A methionine on one of the target's helices, flanked by a phenylalanine and an arginine, formed the centrepiece of this site. The target was a carrier domain-containing protein from Roseobacteraceae, and the binder was an antibody Fv. Every structure here was computed, and every verdict on binding was drawn from those models rather than from measurement.

Target sequence: MADDVRDKVILIVQDTLRAESGRDDLLVAPEDSMDTVPEWDSLNFMRVFLSINEAFEITPDFDDAIHYTSVAKLTDFLREQVT

Starting binder: VH: EVKLEESGGGLVQPGGSMKLSCATSGFDLSESVMDWVRQSPEKGLEWVAEIAAPSFLSATYYAESVKGRFTISRDDSKRRVYLQMNTLRAEDTGIYYCTGGELTQFGLTYWGQGTLVTVSA VL: DVVMTQTPLSLPVSLGNQASISCRSSQSLEREYFSSRLHWYLQKPGQSPKLLIYKVSNRYSGVPDRFSGSGSGTDFTLKISRVEAEDLGVYFCSQDSRSPLTFGSGTKLEIK

Predicted complex (target, then binder):
């Protein structure tokens, strides 16, 4: 239950990066970030941001983009949003 | 009222260059993702390029057919989006539309009237 | 690239009758946690395309309720319940569930 947000984040990031890169075998782990996953780069950053907002039903707020750079940061941020 | 007005099209020889401009009004360009889409009788509608909002570092994306030859850019202070086209080919001939909209999943919400680019000897 | 195939390419219809346009994608447009990002546009003669339906079934602002969209996976349909003269033009489907964004070849709606 405490891991449900993290697991959802991982699946959405992984799904998004696969759709944008065409790499259907791409995996995202809990410790991953824009620094560790080559496909999770500045070009795909907006796609990940928008996909997470849609999946969690959050109105996009660009001031929050700083939290969208790693699984860990995203998970912590989203736990506060979904209460 | 949202308006997108393309300009800069015309006749150009293969291997030449051309820069398209899109004047925007009636929405906040600085919060918008903007695209170029072209249309030809042979290929129909074809996505060309996209530029993200500044909050996403104005990241750029290109169709494989134009990568390395075309450059999309924005000047939000002038409310304009540009498409620099280099090394033009006959297959680049078409009507070029400036498109875009909100960052949501609405698809391509706003469209200009288009500007014709003809690449011919 | 996801290829979008539309049928028919030309659709003659009498005013007041129903029209139905099919769009098929070469790959599933389903993604986890999302509706398929399948959109419909109308290009009236001499005009640029305009958004009609987004994400399969949602009518864009100002679009009459005689337009409806449905489908899932790889098969999608646009229906016009009572065709009016202002509905003439070329209908395009498009997807941006997968990069790059791609369009169908178009269906020309004509009045008999």

Binder residues are marked HC (heavy chain) or LC (light chain) and numbered sequentially along each chain; unmarked residues are the target's. At the start, HC CDR-H2 covered that methionine, Met46, and the nearby Phe45, Phe49 and Phe62, while HC Glu50 formed a salt bridge with Arg47. LC CDR-L1 reached across the helices carrying Asp15 and Glu54. Each design was made from, and compared with, the best design so far.

The first design combined HC p.Glu31Arg, in CDR-H1, with LC p.Glu30Gln, in CDR-L1. HC Glu31 had grazed Phe62, and LC Glu30 had no lasting contact. What the pair did was boost predicted binding, and both substitutions were kept. HC Arg31 brushed Asp61 and Phe62, while LC Gln30 stayed clear. Shedding negative charge may have suited this acidic target, though neither change was tested alone.

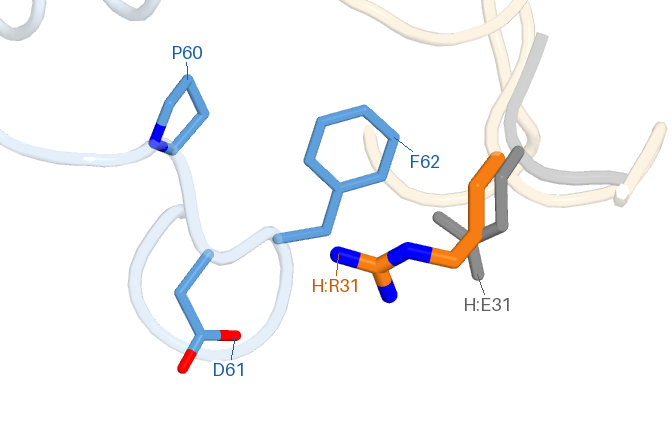
HC p.Glu31Arg near Pro60, Asp61 and Phe62, with the old side chain gray, the new one orange and target residues blue. Here and below, any dashes link polar atoms that lie close in one sampled model; the text goes by what most predictions agree on, which may be fewer bonds.

Next came LC p.Arg31Lys and LC p.Phe34His. LC Arg31 had salt-bridged Asp15, hydrogen-bonded Thr16 and touched Ala19; LC Phe34 had rested against Ile12, Ser51, Glu54 and Ala55. With these substitutions, predicted affinity fell sharply, and no reliable pose emerged. Lysine lacks arginine's broad hydrogen-bonding head and histidine is more polar than phenylalanine, so either could have been responsible.

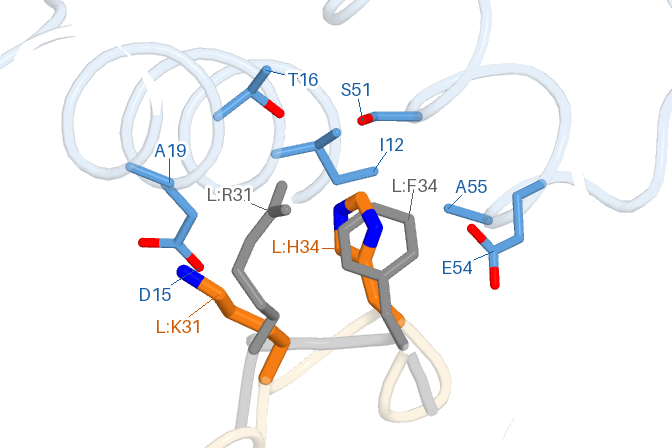
LC p.Arg31Lys and LC p.Phe34His with Ile12, Asp15, Thr16, Ala19, Ser51, Glu54 and Ala55.

LC p.Phe34Leu changed only the ring lying between Ile12 and the Ser51–Ala55 stretch. The models classed it as strongly affinity-enhancing, and it was carried forward. LC Leu34 gave up Ile12 but kept Ser51, Glu54 and Ala55, and LC Glu32 gained a backbone hydrogen bond to Asp15. A smaller, still nonpolar side chain probably let the loop settle closer.

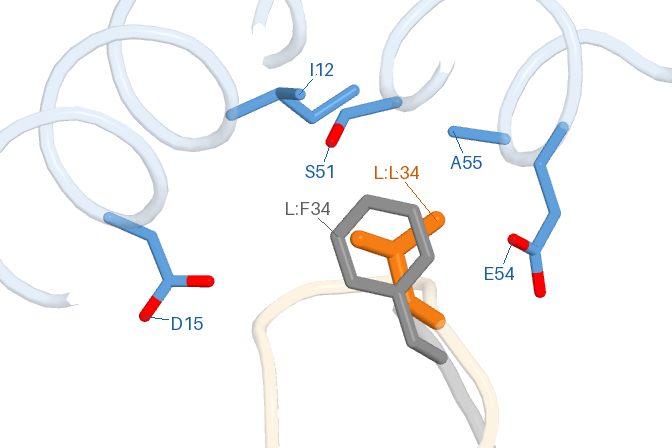
LC p.Phe34Leu with Ile12, Asp15, Ser51, Glu54 and Ala55.

HC p.Phe56Ile was paired with LC p.Ser99Ala. HC Phe56 had nestled among Phe45, Met46, Phe49 and Phe62; LC Ser99, in CDR-L3, had touched Glu20 and shared a backbone hydrogen bond with Ala19. This design was predicted to bind more loosely. LC Ala99 preserved the serine's contacts, but HC Ile56 lost Phe49 and Phe62, and HC Arg31 also left Phe62, pointing to a poorly filled aromatic patch.

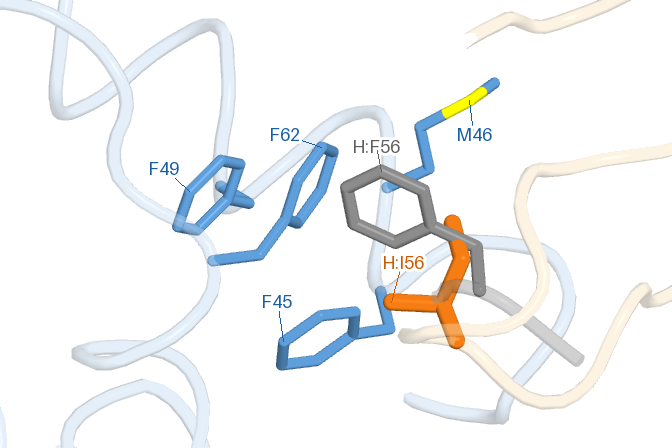
HC p.Phe56Ile with Phe45, Met46, Phe49 and Phe62.

HC p.Leu57Phe and LC p.Ser35Pro replaced residues that had only skimmed Ser42 and Glu54, respectively. Once they were introduced, the Fv became a tighter binder in the models, and both were retained. LC Pro35 leaned against Glu54, whereas HC Phe57 made no lasting contact. Proline may have stiffened CDR-L1 in a useful shape, but the credit could not be divided.

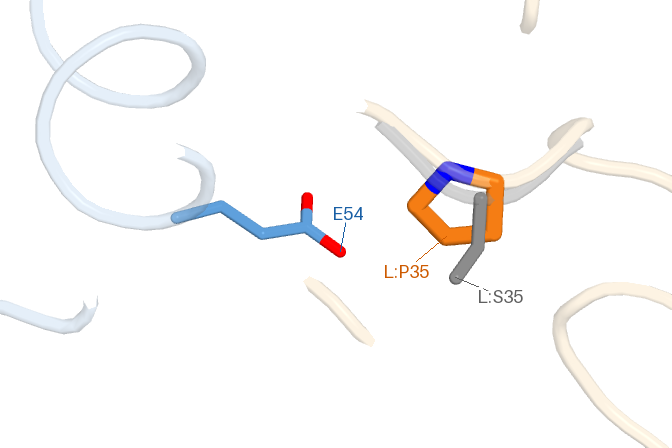
LC p.Ser35Pro beside Glu54.

LC p.Leu34Asn put an amide where leucine had met Ser51, Glu54 and Ala55. Predicted binding was diminished. LC Asn34 hydrogen-bonded to Glu54 and the Ser51 backbone but lost Ala55, and HC Arg31 gained salt bridges to Asp61 and Asp63. Polar groups must shed water to pair up, so the new bonds may not have repaid the lost nonpolar contact.

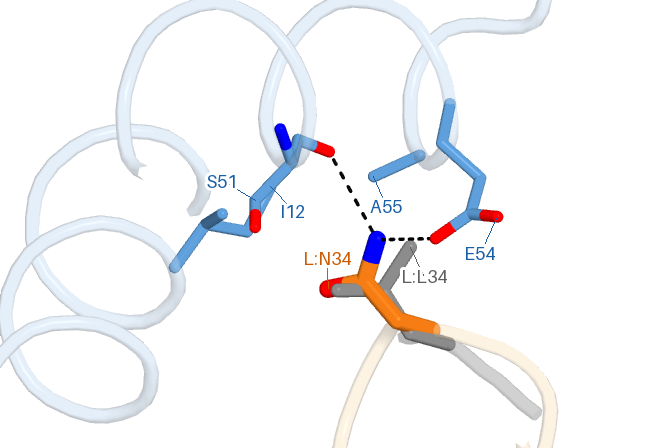
LC p.Leu34Asn with Ile12, Ser51, Glu54 and Ala55.

HC p.Leu29Phe enlarged a CDR-H1 residue that made no regular contact with the target. It left predicted binding essentially as it was and was not kept. The ring also stayed out of reach, which probably explained the indifference.

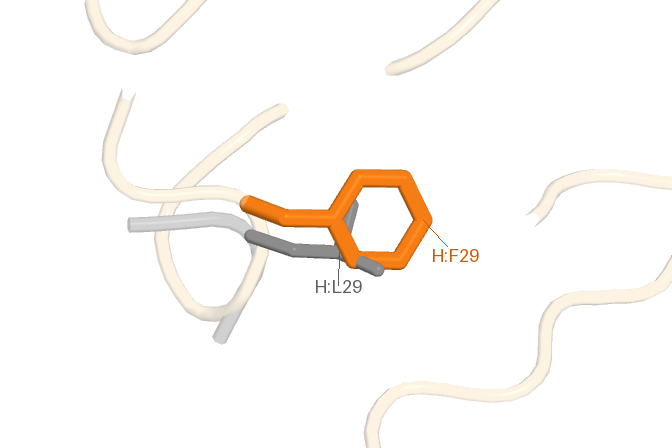
HC p.Leu29Phe, with no target residue close enough to draw.

HC p.Leu29Phe then returned with HC p.Ser58Gly, at another position off the interface, this one in CDR-H2. Predicted affinity stayed about where it was, and neither was adopted. The new residues did not engage the target, and any added flexibility from glycine seemed unimportant.

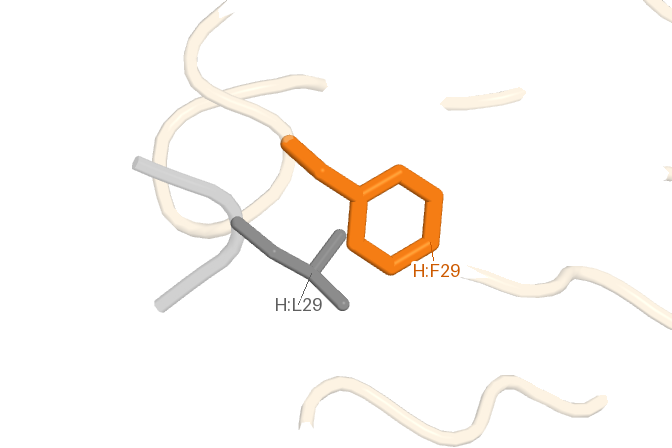
HC p.Leu29Phe, again with no target residue in range.

LC p.Glu32Asp came with LC p.Arg98His. LC Glu32 had lain against Asp15, bonded through the backbone, and LC Arg98 had grazed Ala19. The pair was classed computationally as strongly affinity-reducing. LC Asp32 lost that bond and held its negative charge close to Asp15. LC His98 still grazed Ala19, but LC Arg31 no longer reached it, and a new hydrogen bond from LC Ser99 to Glu20 did not compensate. Repulsion was a plausible cause, though not an isolated one.

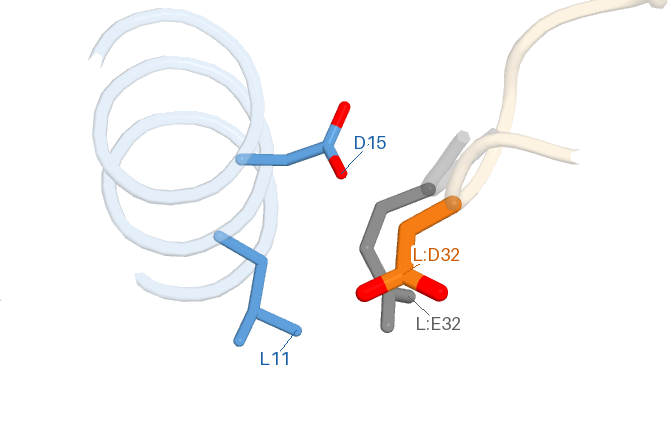
LC p.Glu32Asp with Leu11 and Asp15.

LC p.Arg31Asn and LC p.Ser99His altered the binder's hold on Asp15, Thr16 and Ala19, and on Ala19 and Glu20, respectively. The design was expected to bind far more loosely. LC Asn31 merely brushed Asp15, LC His99 kept Glu20 without the backbone bond to Ala19, and LC Glu32 came away from Asp15. A short, neutral amide could not replace the salt bridge, and both changes probably loosened the grip on this helix.

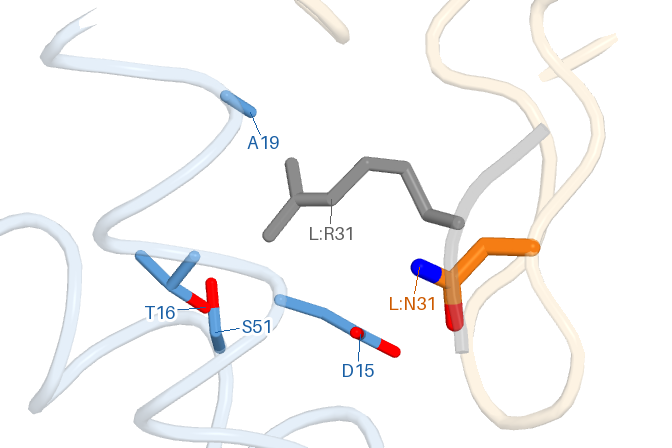
LC p.Arg31Asn with Asp15, Thr16, Ala19 and Ser51.

LC p.Leu34Arg, at the Ser51, Glu54 and Ala55 contact, was combined with LC p.Arg98His, at the edge of Ala19. Together they made a much weaker predicted binder. LC Arg34 kept the leucine's partners, hydrogen-bonded Ser51 and salt-bridged Asp15, but LC Arg31 lost Thr16, Ala19 and its close fit against Asp15. The arginines may have competed for one acid. LC His98, now out of contact, could also have contributed.

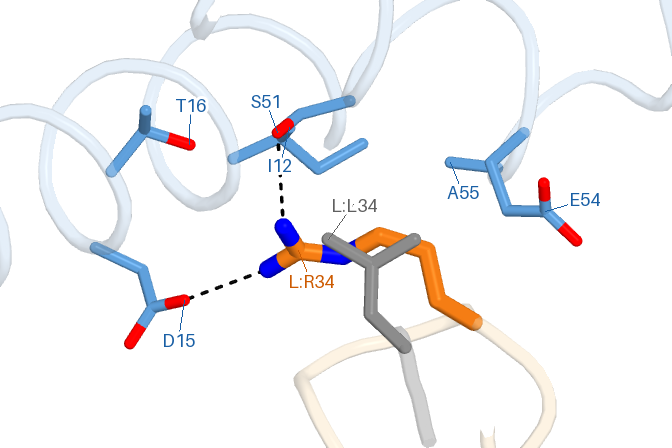
LC p.Leu34Arg with Ile12, Asp15, Thr16, Ser51, Glu54 and Ala55.

HC p.Phe56Leu and LC p.Tyr33Asp replaced the ring in the Met46 patch and a ring that had covered Lys8, Leu11 and Ile12. Predicted binding was greatly diminished, and the complex could not be modelled with confidence. Both sites presumably favoured a broad side chain, and aspartate would have put a charge against hydrophobic residues.

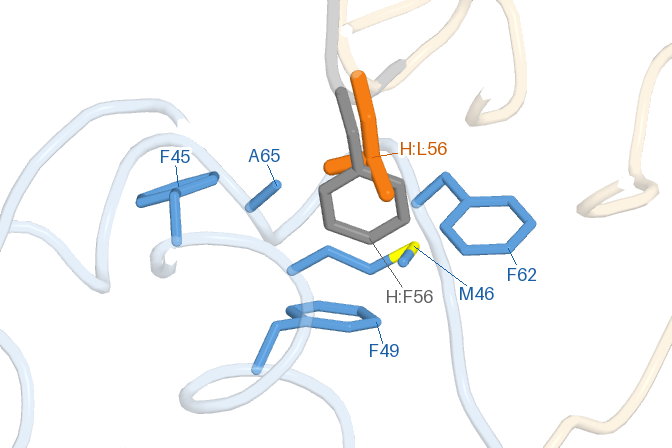
HC p.Phe56Leu, laid onto the earlier design's pose, with Phe45, Met46, Phe49, Phe62 and Ala65.

HC p.Phe56Ile was then tried alone, removing the ring from among Phe45, Met46, Phe49 and Phe62. Its effect was to reduce predicted binding. HC Ile56 kept the other partners but missed Phe49, and a new contact between HC Ala53 and Phe62 did not make up for it. Hydrophobicity without the ring's reach was apparently insufficient, which could also account for the earlier result with LC Ala99.

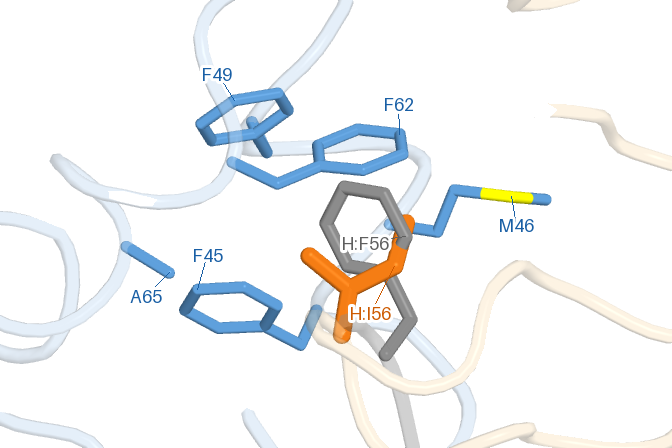
HC p.Phe56Ile with Phe45, Met46, Phe49, Phe62 and Ala65.

LC p.Tyr33Gly removed the side chain covering Lys8, Leu11 and Ile12, while LC p.Ser99Arg enlarged the one beside Ala19 and Glu20. Predicted affinity fell steeply, leaving no trustworthy pose. Lost packing at one position, crowding at the other, or both could have done it.

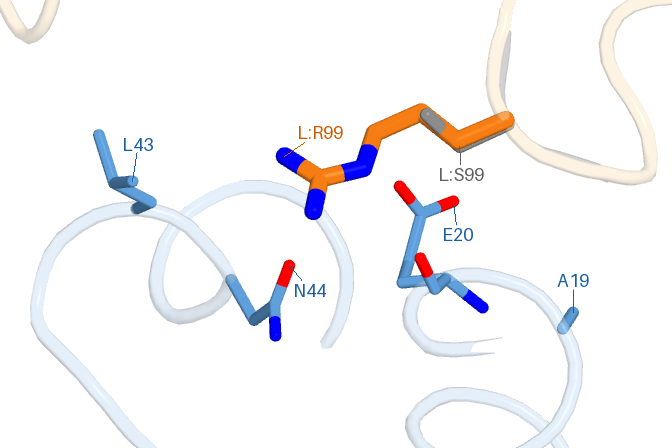
LC p.Ser99Arg, laid onto the earlier design's pose, with Ala19, Glu20, Leu43 and Asn44.

LC p.Leu34Asn was next paired with LC p.Arg98Val, again changing the contact with Ser51, Glu54 and Ala55 and the light touch on Ala19. The prediction was affinity-reducing. LC Asn34 made its earlier hydrogen bonds without the leucine's snug fit, LC Val98 grazed Ala19, and LC Glu32 lost Asp15. The outcome resembled that of the asparagine alone, suggesting that valine added little harm.

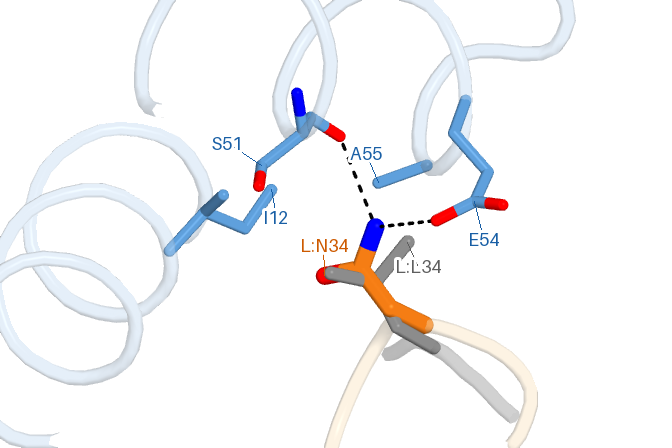
LC p.Leu34Asn with Ile12, Ser51, Glu54 and Ala55.

HC p.Gln105Phe changed a CDR-H3 residue that had no lasting target contact. The design was predicted to bind much like the best design so far, and was set aside. HC Phe105 did reach Leu50, but the contacts did not explain why this brought no clear gain.

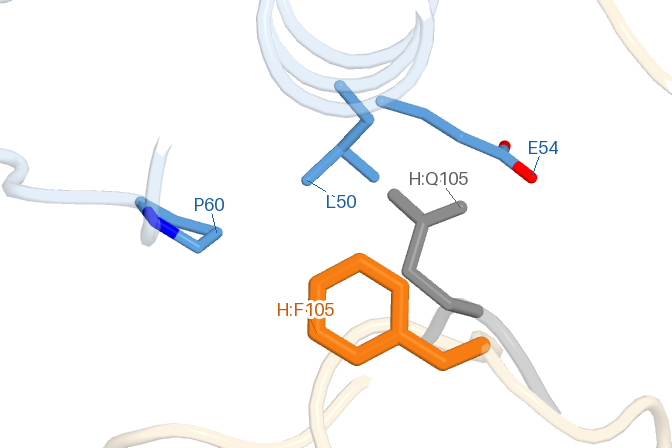
HC p.Gln105Phe with Leu50, Glu54 and Pro60.

HC p.Arg31Asn and HC p.Phe56Ile changed residues that both touched Phe62, the latter also meeting Phe45, Met46 and Phe49. The Fv became a weaker binder in the models. HC Asn31 lost contact, and HC Ile56 held only Met46 and Phe62. Since isoleucine alone had done similar harm, the missing ring was the likelier cause.

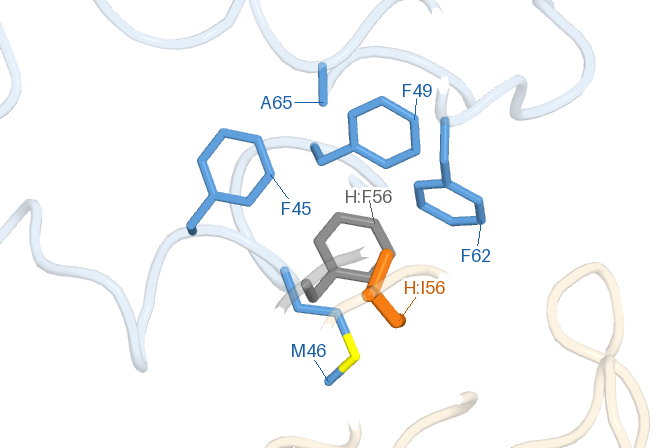
HC p.Phe56Ile with Phe45, Met46, Phe49, Phe62 and Ala65.

LC p.Ser99Ile put a branched side chain where serine had touched Glu20 and bonded to the Ala19 backbone. Predicted binding was greatly diminished. LC Ile99 lost that bond and only skimmed Glu20 and Arg47, while LC Arg31 left Thr16 and Ala19 and hydrogen-bonded Ser51 instead. Bulk probably prevented the backbones from meeting, consistent with alanine keeping the bond and histidine losing it.

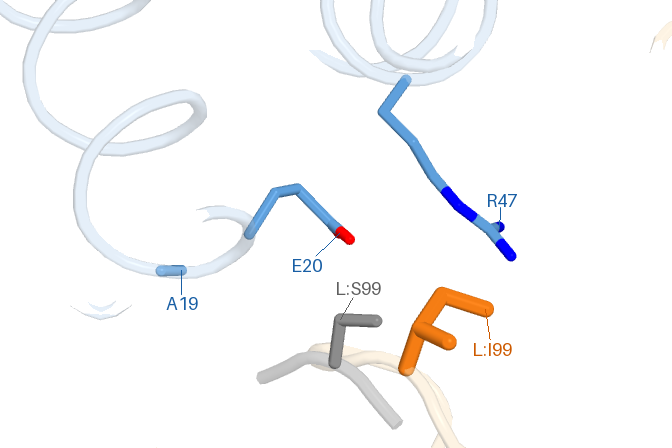
LC p.Ser99Ile with Ala19, Glu20 and Arg47.

The best design overall was the fifth, carrying HC p.Glu31Arg and HC p.Leu57Phe with LC p.Glu30Gln, LC p.Phe34Leu and LC p.Ser35Pro. It was predicted to bind far better than the starting Fv, with moderate confidence in the modelled interface.

Final binder: VH: EVKLEESGGGLVQPGGSMKLSCATSGFDLSRSVMDWVRQSPEKGLEWVAEIAAPSFFSATYYAESVKGRFTISRDDSKRRVYLQMNTLRAEDTGIYYCTGGELTQFGLTYWGQGTLVTVSA VL: DVVMTQTPLSLPVSLGNQASISCRSSQSLQREYLPSRLHWYLQKPGQSPKLLIYKVSNRYSGVPDRFSGSGSGTDFTLKISRVEAEDLGVYFCSQDSRSPLTFGSGTKLEIK

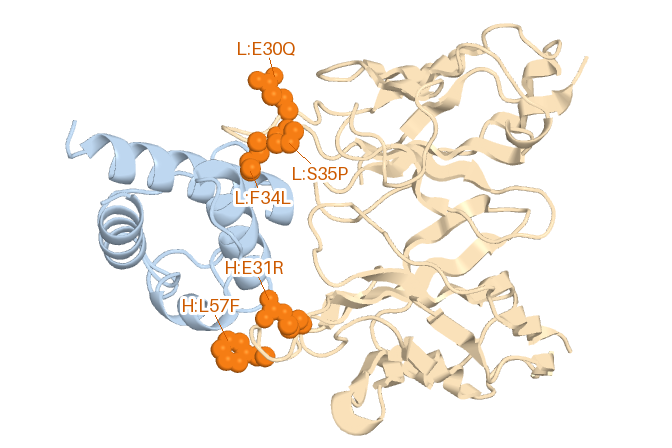
The whole final complex, with the target pale blue, the binder pale orange and side chains that differ from the start as orange spheres.

The predictions favoured an aromatic ring at HC 56 for the Phe45, Met46, Phe49 and Phe62 patch, a medium-sized nonpolar leucine at LC 34 against Ser51, Glu54 and Ala55, and a small residue at LC 99 that allowed the backbone bond to Ala19. They also supported LC Arg31 and LC Glu32 at Asp15, LC Tyr33 over Lys8, Leu11 and Ile12, and LC Pro35 beside Glu54, although these were only ever changed alongside other residues. The salt bridges from HC Glu50 to Arg47 and LC Lys55 to Glu54 persisted but went untested. The changes to avoid, on these predictions, were losing the ring at HC 56, adding bulk at LC 99, placing a polar or charged group at LC 34 and, less certainly, bringing an acid close to Asp15.